Changing a nanobody against a protein adenylyltransferase

The target is a protein adenylyltransferase, or possibly one domain of it: MEYLSKEKIFGIIRQHKGELKKYGVKRIGLFGSFARGEENKSSDVDIIIEFEEGKKNFDNFMDTVFLLEKLFGRDVDILTPESINKHLKPYIMREAIYEEI

The starting binder is a nanobody of 121 residues: EVQLVESGGGLVKPGGSLRLSCAASGFTVSNAHLAWFRQAPGKEREFVSAILFGGILFYVDSVKGRFTISRDNAKNSLYLQMNSLRAEDTAVYYCAAILRYSPPPSGGYYWGQGTLVTVSS

This is the structural model for those sequences.
């Protein structure tokens, strides 16, 4: 996929919910330049991953990252709700767009 | 070419400390997901700790509170500070990286050659 947009990102996520559920993903948020429609060819995809209780572990986290980077053809910048910088959190939360898995 | 070179292993008594280092070349550690794994004789390689792009940290339960992973972007290096060492920590320790800009086609890690840690009285 040479051209990526937030609409294509969510389309891809919806097509792969089965694999995401296997890794214990509950919800995915998109923020940053893609969420604002300000992306370019070199923009990373800024993602918030929320896991089901007891599913946040290294294997599930990295399997999710591998899948998303493969599907998007781009690097992903990954946060979890717990890792969001407290000073940035209001700004990230205001722009974030979520997809339930 | 991507290379990871571990050092700092050795023989140490129980309760002692070691600091493992991993010098990286061919990529910038600040743009990678980095991890330590270990393999005891006759056992499978097991996860120890990771520091991911963005600073997210993981530790296996058996090392929490005793081991600390860190990186030094200026030296392009990954570290594992190992305190309160136990006999069960005896293993070959491997540095591993997943590159964000050049992921391996098979979805695996780049691996170092390992450094031996022996915890024995």

The site has two parts. A target helix presents the hydrophobic side chains F58, F61, M62 and F66, while an acidic patch is formed by target D44 and D75, in loops, and D77, on a strand that continues through I78 and L79. The nanobody covers the helix with its framework and its three binding loops, CDR1, CDR2 and CDR3, and reaches the acidic patch mainly with CDR3.

All structures and binding changes here are computed from predicted interfaces, not measured. Numbering runs sequentially along each chain and follows no antibody scheme. Changes are always in the binder, and note that both chains have an F58.

1. F58I replaces a CDR2 phenylalanine that rests against target N57, F58 and F61. Is it likely to be harmful to binding? Prediction: yes, likely harmful. The variant has no reliable modelled pose, so its contacts are unknown. A branched isoleucine probably cannot reproduce the fit of a flat ring against two target rings. The starting sequence remains the working design.

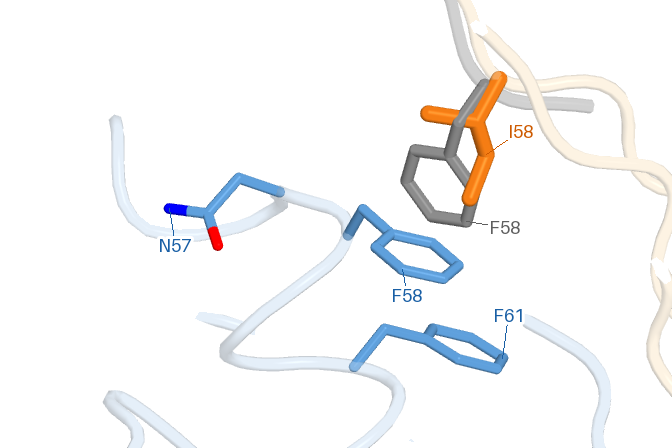
F58I laid onto the earlier pose, with the old side chain gray, the new one orange, and target N57, F58 and F61 blue. Throughout, dashed lines are the polar contacts of just the one model drawn; the text follows the consensus of the predictions, so the two can differ.

2. F53W/Y101H alters a CDR2 ring lying against target D77 and a CDR3 ring lying against target D75. Could you say whether the pair is likely to hurt the interaction? Prediction: no, the interaction probably stays about the same. Binder W53 still meets target D77, and binder H101 hydrogen bonds to target D75. The changes may each matter little, or they may cancel. Neither is kept.

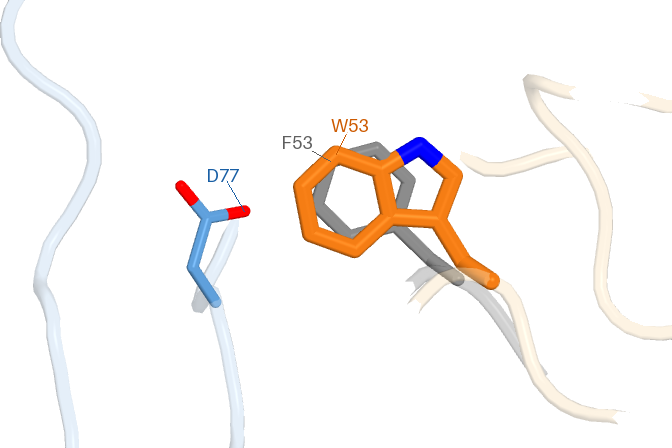
F53W beside target D77.

3. F53L exchanges that CDR2 ring on target D77 for a smaller aliphatic side chain. Does it sacrifice binding strength? Prediction: no, modelled strength improves greatly. The leucine only grazes target I78, while binder Y101 gains contacts with target E69 and G73. Removing a bulky ring from beside a carboxylate may let the binder settle more comfortably. F53L enters the working design.

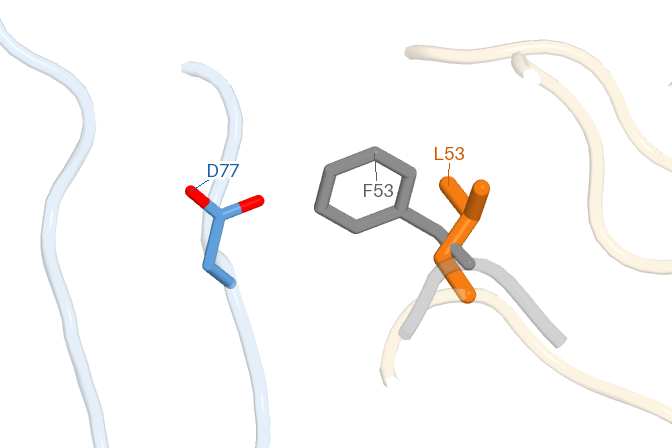
F53L beside target D77.

4. F58V shrinks the binder ring that now lies against target K56, N57, F58 and F61. Is it likely to harm binding? Prediction: yes, likely very harmful. The variant cannot be placed on the target with confidence. Like isoleucine, valine presumably lacks the reach and flat face that this spot favors. The phenylalanine stays.

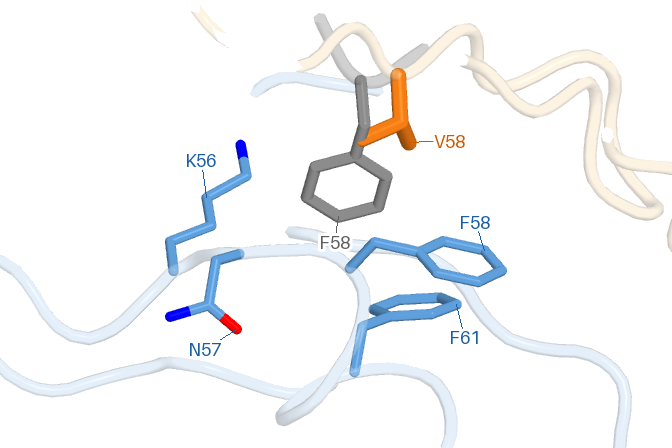
F58V with target K56, N57, F58 and F61.

5. I56D puts a charge in CDR2 where isoleucine touches target F61 and L79. Would you expect it to hurt the interaction? Prediction: yes, it likely hurts. The aspartate forms a salt bridge with target K56, hydrogen bonds to target T80 and S83, and still touches target F61. However, the contact with target L79 goes, and binder Y101 leaves target E69 and G73. The new polar bonds apparently do not repay those losses in this setting, and the variant is set aside.

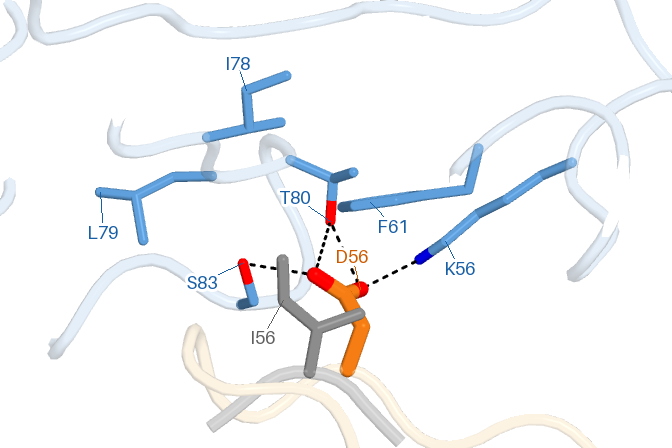
I56D among target K56, F61, I78, L79, T80 and S83.

6. F58W enlarges the binder ring that meets target K56, N57, F58 and F61. Does it sacrifice binding strength? Prediction: yes, much of the computed strength is lost. Tryptophan touches the same residues, but binder I56 loses target F61, and binder Y101 loses target E69 and G73. The larger ring may shift the binder, which suggests that size matters here as well as aromatic character. The change is dropped.

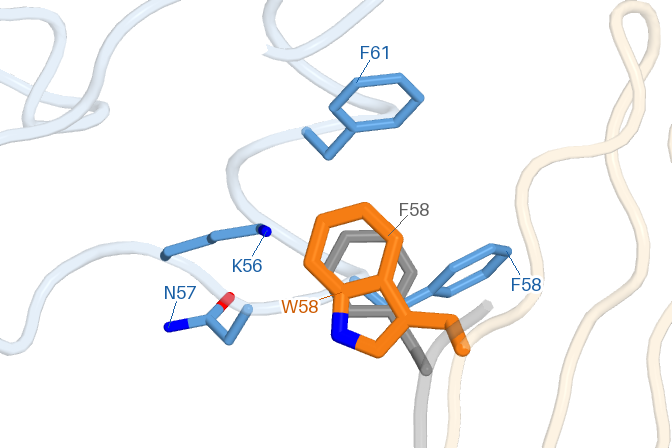
F58W with target K56, N57, F58 and F61.

7. I56V trims one carbon from the CDR2 side chain on target F61 and L79. Is it likely to be harmful to binding? Prediction: yes, likely harmful. Valine keeps target F61 but no longer reaches L79, and binder framework residue F37 loses its contact with target F58. Thinner hydrophobic packing is the likely cost. The working design is unchanged.

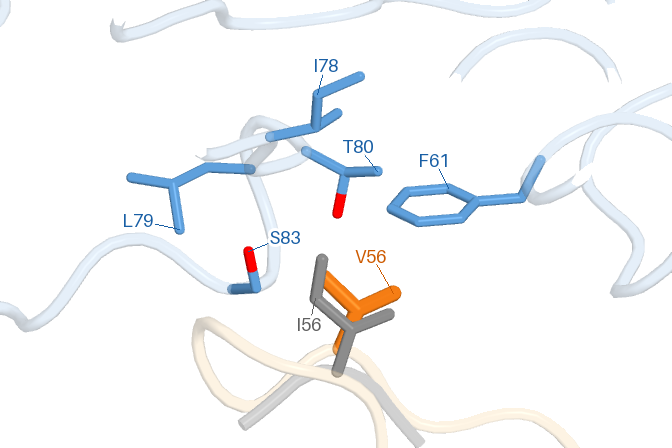
I56V near target F61, I78, L79, T80 and S83.

8. L52V/I56D shortens the CDR2 leucine on target F58, F61 and M62, and replaces the isoleucine on target F61 and L79 with aspartate. Could you tell whether the pair is likely to hurt the interaction? Prediction: no, it should actually help. Binder V52 keeps target F58 and F61 but releases M62, and binder Y109 eases off target F58. Binder D56 makes a salt bridge with target K56 and hydrogen bonds to target T80 and S83, despite the like charge of target E82 nearby. Since I56D alone fares worse, the smaller residue at 52 may let the aspartate sit to better advantage, although L52V is not tested alone. Both changes join the working design.

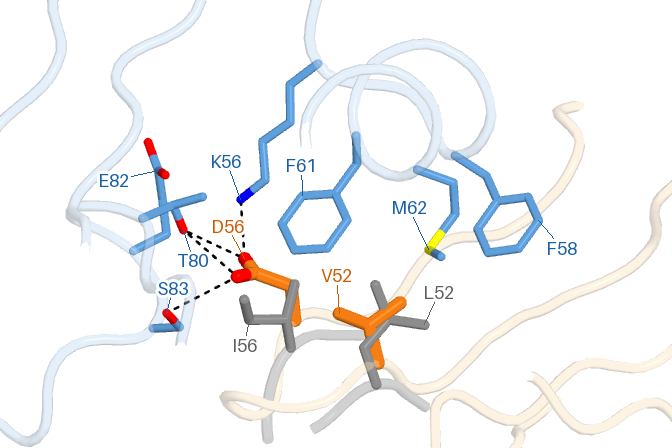
L52V/I56D with target K56, F58, F61, M62, T80, E82 and S83.

9. Y109D replaces a CDR3 tyrosine that now only brushes target F58 and F66. Does it sacrifice binding strength? Prediction: no, expected strength is roughly preserved. The aspartate makes no lasting target contact, so the tyrosine's light touch probably contributes little. With no clear gain, binder Y109 stays.

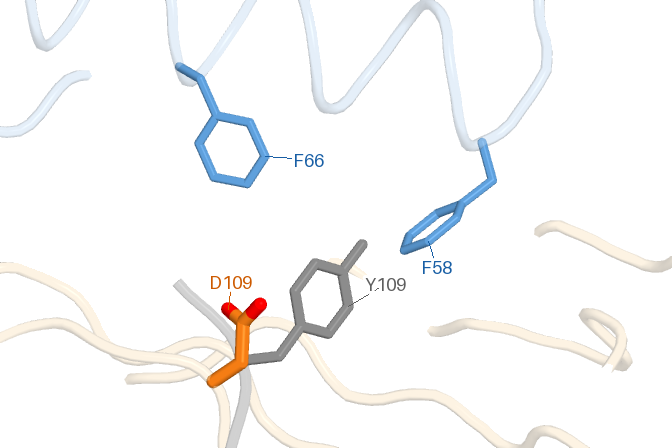
Y109D near target F58 and F66.

10. D56G removes the binder side chain that bonds with target K56, T80 and S83. Is it likely to harm binding? Prediction: yes, likely very harmful. Glycine retains only a faint contact with target S83. Losing the salt bridge and hydrogen bonds is the simplest explanation, and a more flexible loop could add to the cost. The aspartate is retained.

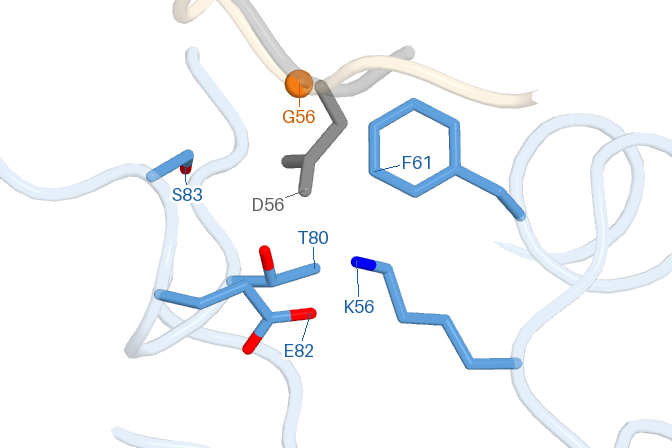
D56G with target K56, F61, T80, E82 and S83.

11. D56Q offers the same target partners, K56, T80 and S83, a longer, neutral amide. Do you think it hurts the interaction? Prediction: yes, it likely does. Glutamine hydrogen bonds to target K56 and T80, but the salt bridge and the bond to target S83 disappear. Binder R100 also loses its salt bridge with target D44. Polarity alone seems to replace only part of what a short, charged side chain supplies, and the change is not kept.

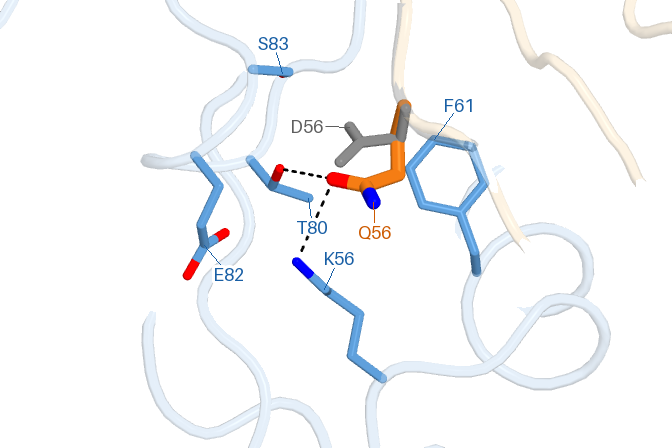
D56Q with target K56, F61, T80, E82 and S83.

12. L53D/Y109L changes a CDR2 leucine with no stable target contact and the CDR3 tyrosine that skims target F58 and F66. Does the pair sacrifice binding strength? Prediction: yes, modelled strength falls sharply. Binder D53 lands near the like charge of target D77, binder L109 finds no steady partner, and binder D56 adds packing against target S83. Charge repulsion is a plausible cause, but neither change is tested separately. Both are discarded.

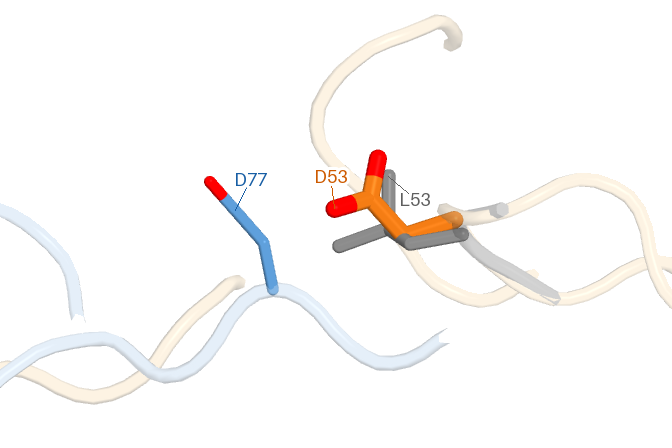
L53D beside target D77.

13. H33V replaces the CDR1 histidine that leans on target M62. Is it likely to be harmful to binding? Prediction: yes, likely harmful. Valine keeps target M62 and adds target F58, so the contacts do not explain the decline. Histidine's flat shape or polarity may suit this position better, and it stays.

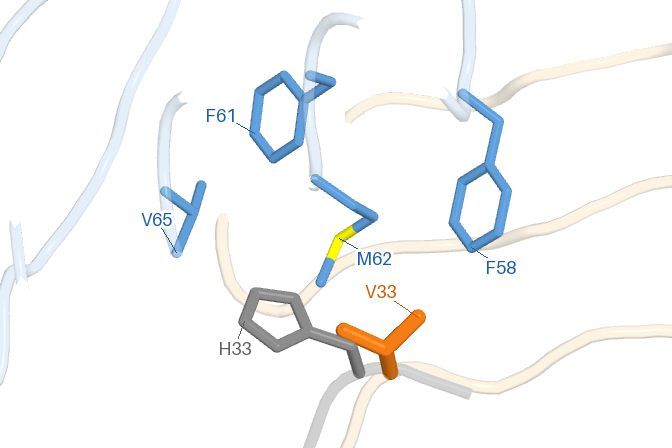
H33V facing target F58, F61, M62 and V65.

14. L53F/I98L restores the CDR2 ring where leucine has no steady partner, and reshapes a CDR3 isoleucine that sits on target M62 and F66. Could you say whether this is likely to hurt the interaction? Prediction: yes, it likely hurts. Binder F53 returns to target D77, while binder L98 keeps target F66 but loses M62. Either the ring beside the acid or the reduced helix packing could be responsible. Neither change is carried forward.

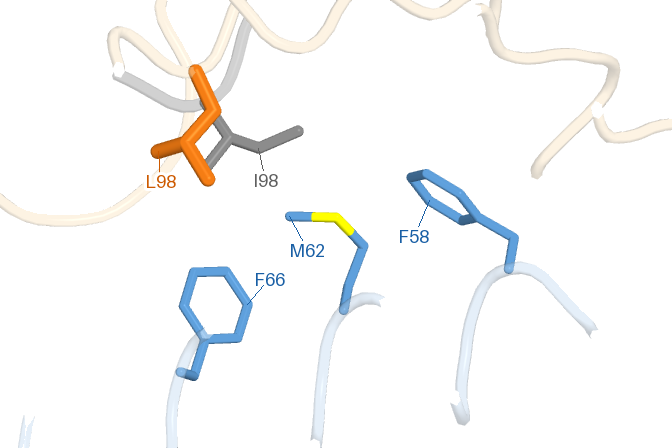
I98L with target F58, M62 and F66.

15. G54D adds a side chain to a CDR2 glycine that lightly touches target I78, L79 and S83. Does it sacrifice binding strength? Prediction: yes, computed strength drops. The new aspartate presses against those residues and hydrogen bonds to target S83. Meanwhile, binder D56 loses its own bond to that serine and its packing on target K56 and T80. The two aspartates may compete for one site, and the glycine is kept.

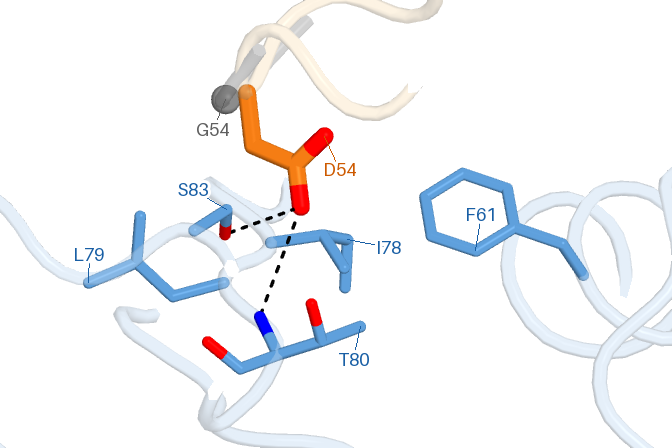
G54D among target F61, I78, L79, T80 and S83.

16. L53F, this time alone, replaces the CDR2 leucine that holds no lasting target contact. Is it likely to harm binding? Prediction: yes, likely harmful. The ring only just reaches target D77, so direct contacts explain little. Still, the result agrees with variant 3 and suggests that phenylalanine fits less well than leucine beside this strand. The leucine stays.

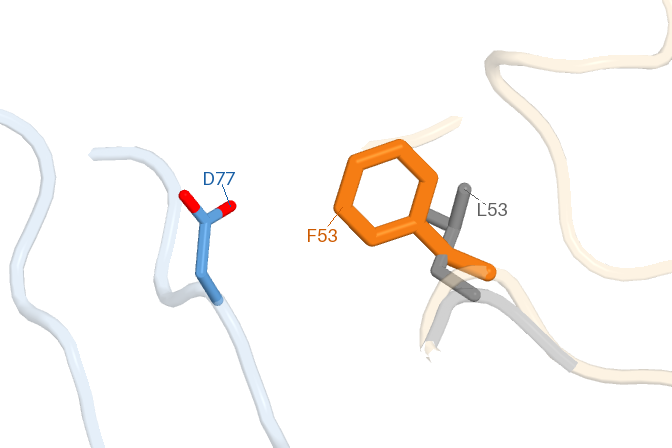
L53F beside target D77.

17. H33M puts a long, flexible side chain in place of the CDR1 histidine on target M62. Would you expect it to hurt the interaction? Prediction: yes, it likely hurts a great deal. Methionine still meets target M62, and binder D56 loses its packing against target K56, which hardly explains so large a fall. Together with H33V, this suggests that hydrophobicity cannot substitute for the histidine ring. The change is dropped.

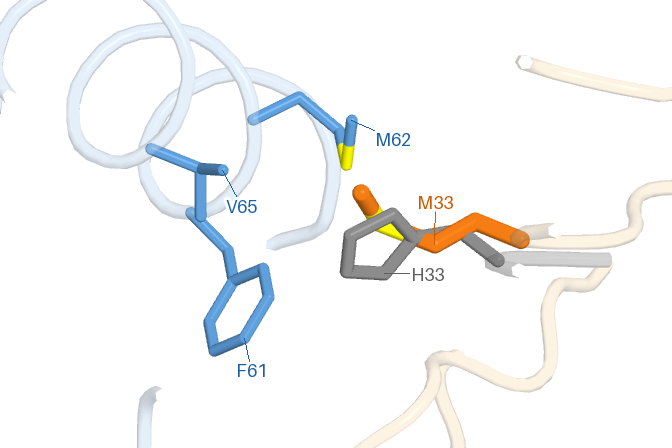
H33M facing target F61, M62 and V65.

18. R100K/Y101Q changes two CDR3 neighbors. The arginine forms salt bridges with target D44, D75 and D77, and the tyrosine lies along target E69, G73, R74 and D75, with a backbone hydrogen bond to the last. Does the pair sacrifice binding strength? Prediction: no, modelled strength is about preserved. Binder K100 keeps the bridges to target D44 and D77, while binder Q101 only grazes target D75. New contacts may compensate, as binder P104 meets target G73 and R74 and binder P105 meets target E69. The working design is unchanged.

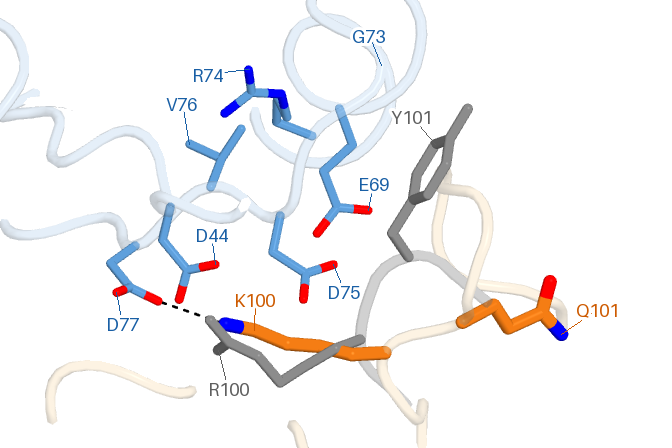
R100K/Y101Q with target D44, E69, G73, R74, D75, V76 and D77.

19. P103E replaces a CDR3 proline that has no steady contact with the target. Is it likely to be harmful to binding? Prediction: no, likely beneficial. The glutamate has no steady partner either, but binder S102 gains a hydrogen bond to target D75, and binder Y109 settles against target F58. The effect is probably indirect, with the removal of proline's backbone restraint letting the loop adjust. P103E joins the working design.

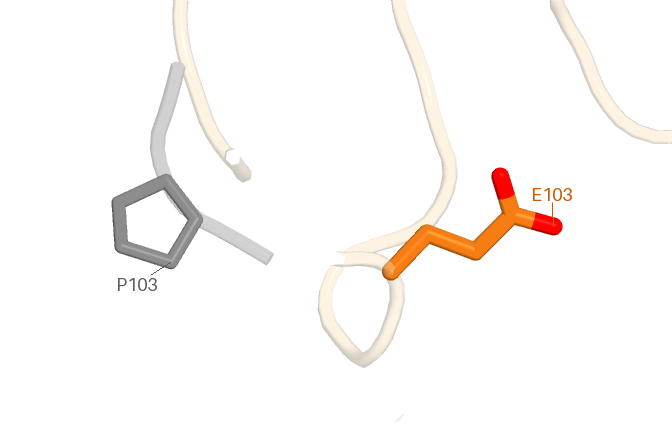
P103E with the old binder laid onto the new pose and no target residue close enough to be drawn.

The best design overall carries L52V/F53L/I56D/P103E. It has a confidently modelled interface and is predicted to bind far better than the start.

Its sequence is: EVQLVESGGGLVKPGGSLRLSCAASGFTVSNAHLAWFRQAPGKEREFVSAIVLGGDLFYVDSVKGRFTISRDNAKNSLYLQMNSLRAEDTAVYYCAAILRYSEPPSGGYYWGQGTLVTVSS

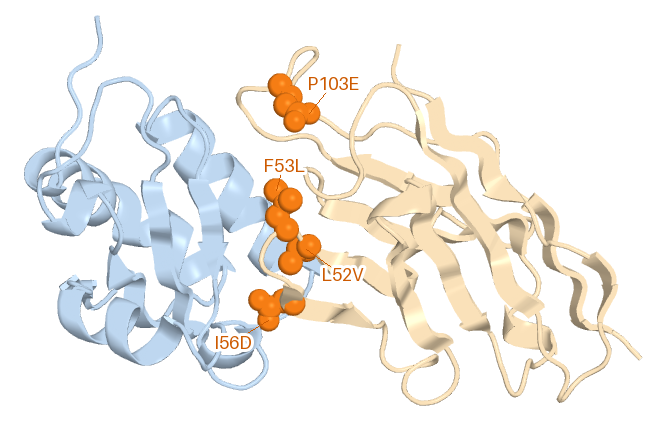
The whole final complex, with the target pale blue, the binder pale orange, and side chains that differ from the start as orange spheres.

On the target's helix, the predictions favor a closely fitted, mostly hydrophobic cover. Binder F37, F47, A50, V52, F58 and Y109 gather around target F58, binder H33 and I98 meet target M62, and binder I98 also reaches target F66. Binder position 58 does best with phenylalanine, ahead of both smaller branched residues and tryptophan, and position 33 prefers histidine to valine or methionine. Position 109 appears less demanding.

In the binder's CDR2, the predictions favor aspartate at 56, bonded to target K56, T80 and S83, when valine accompanies it at 52. They also favor glycine at 54 and leucine over phenylalanine at 53. An extra acid is best avoided at 54, and probably at 53, where it faces target D77.

At the acidic patch, the favored designs hold a positive side chain at binder position 100, with binder Y101 and S102 engaging target D75, although R100K/Y101Q does about as well as the pair it replaces. Glutamate is favored over proline at binder position 103, even without a direct contact. Across the site, the predictions tend to disfavor a change that adds bulk or new bonds at the expense of its neighbors' contacts.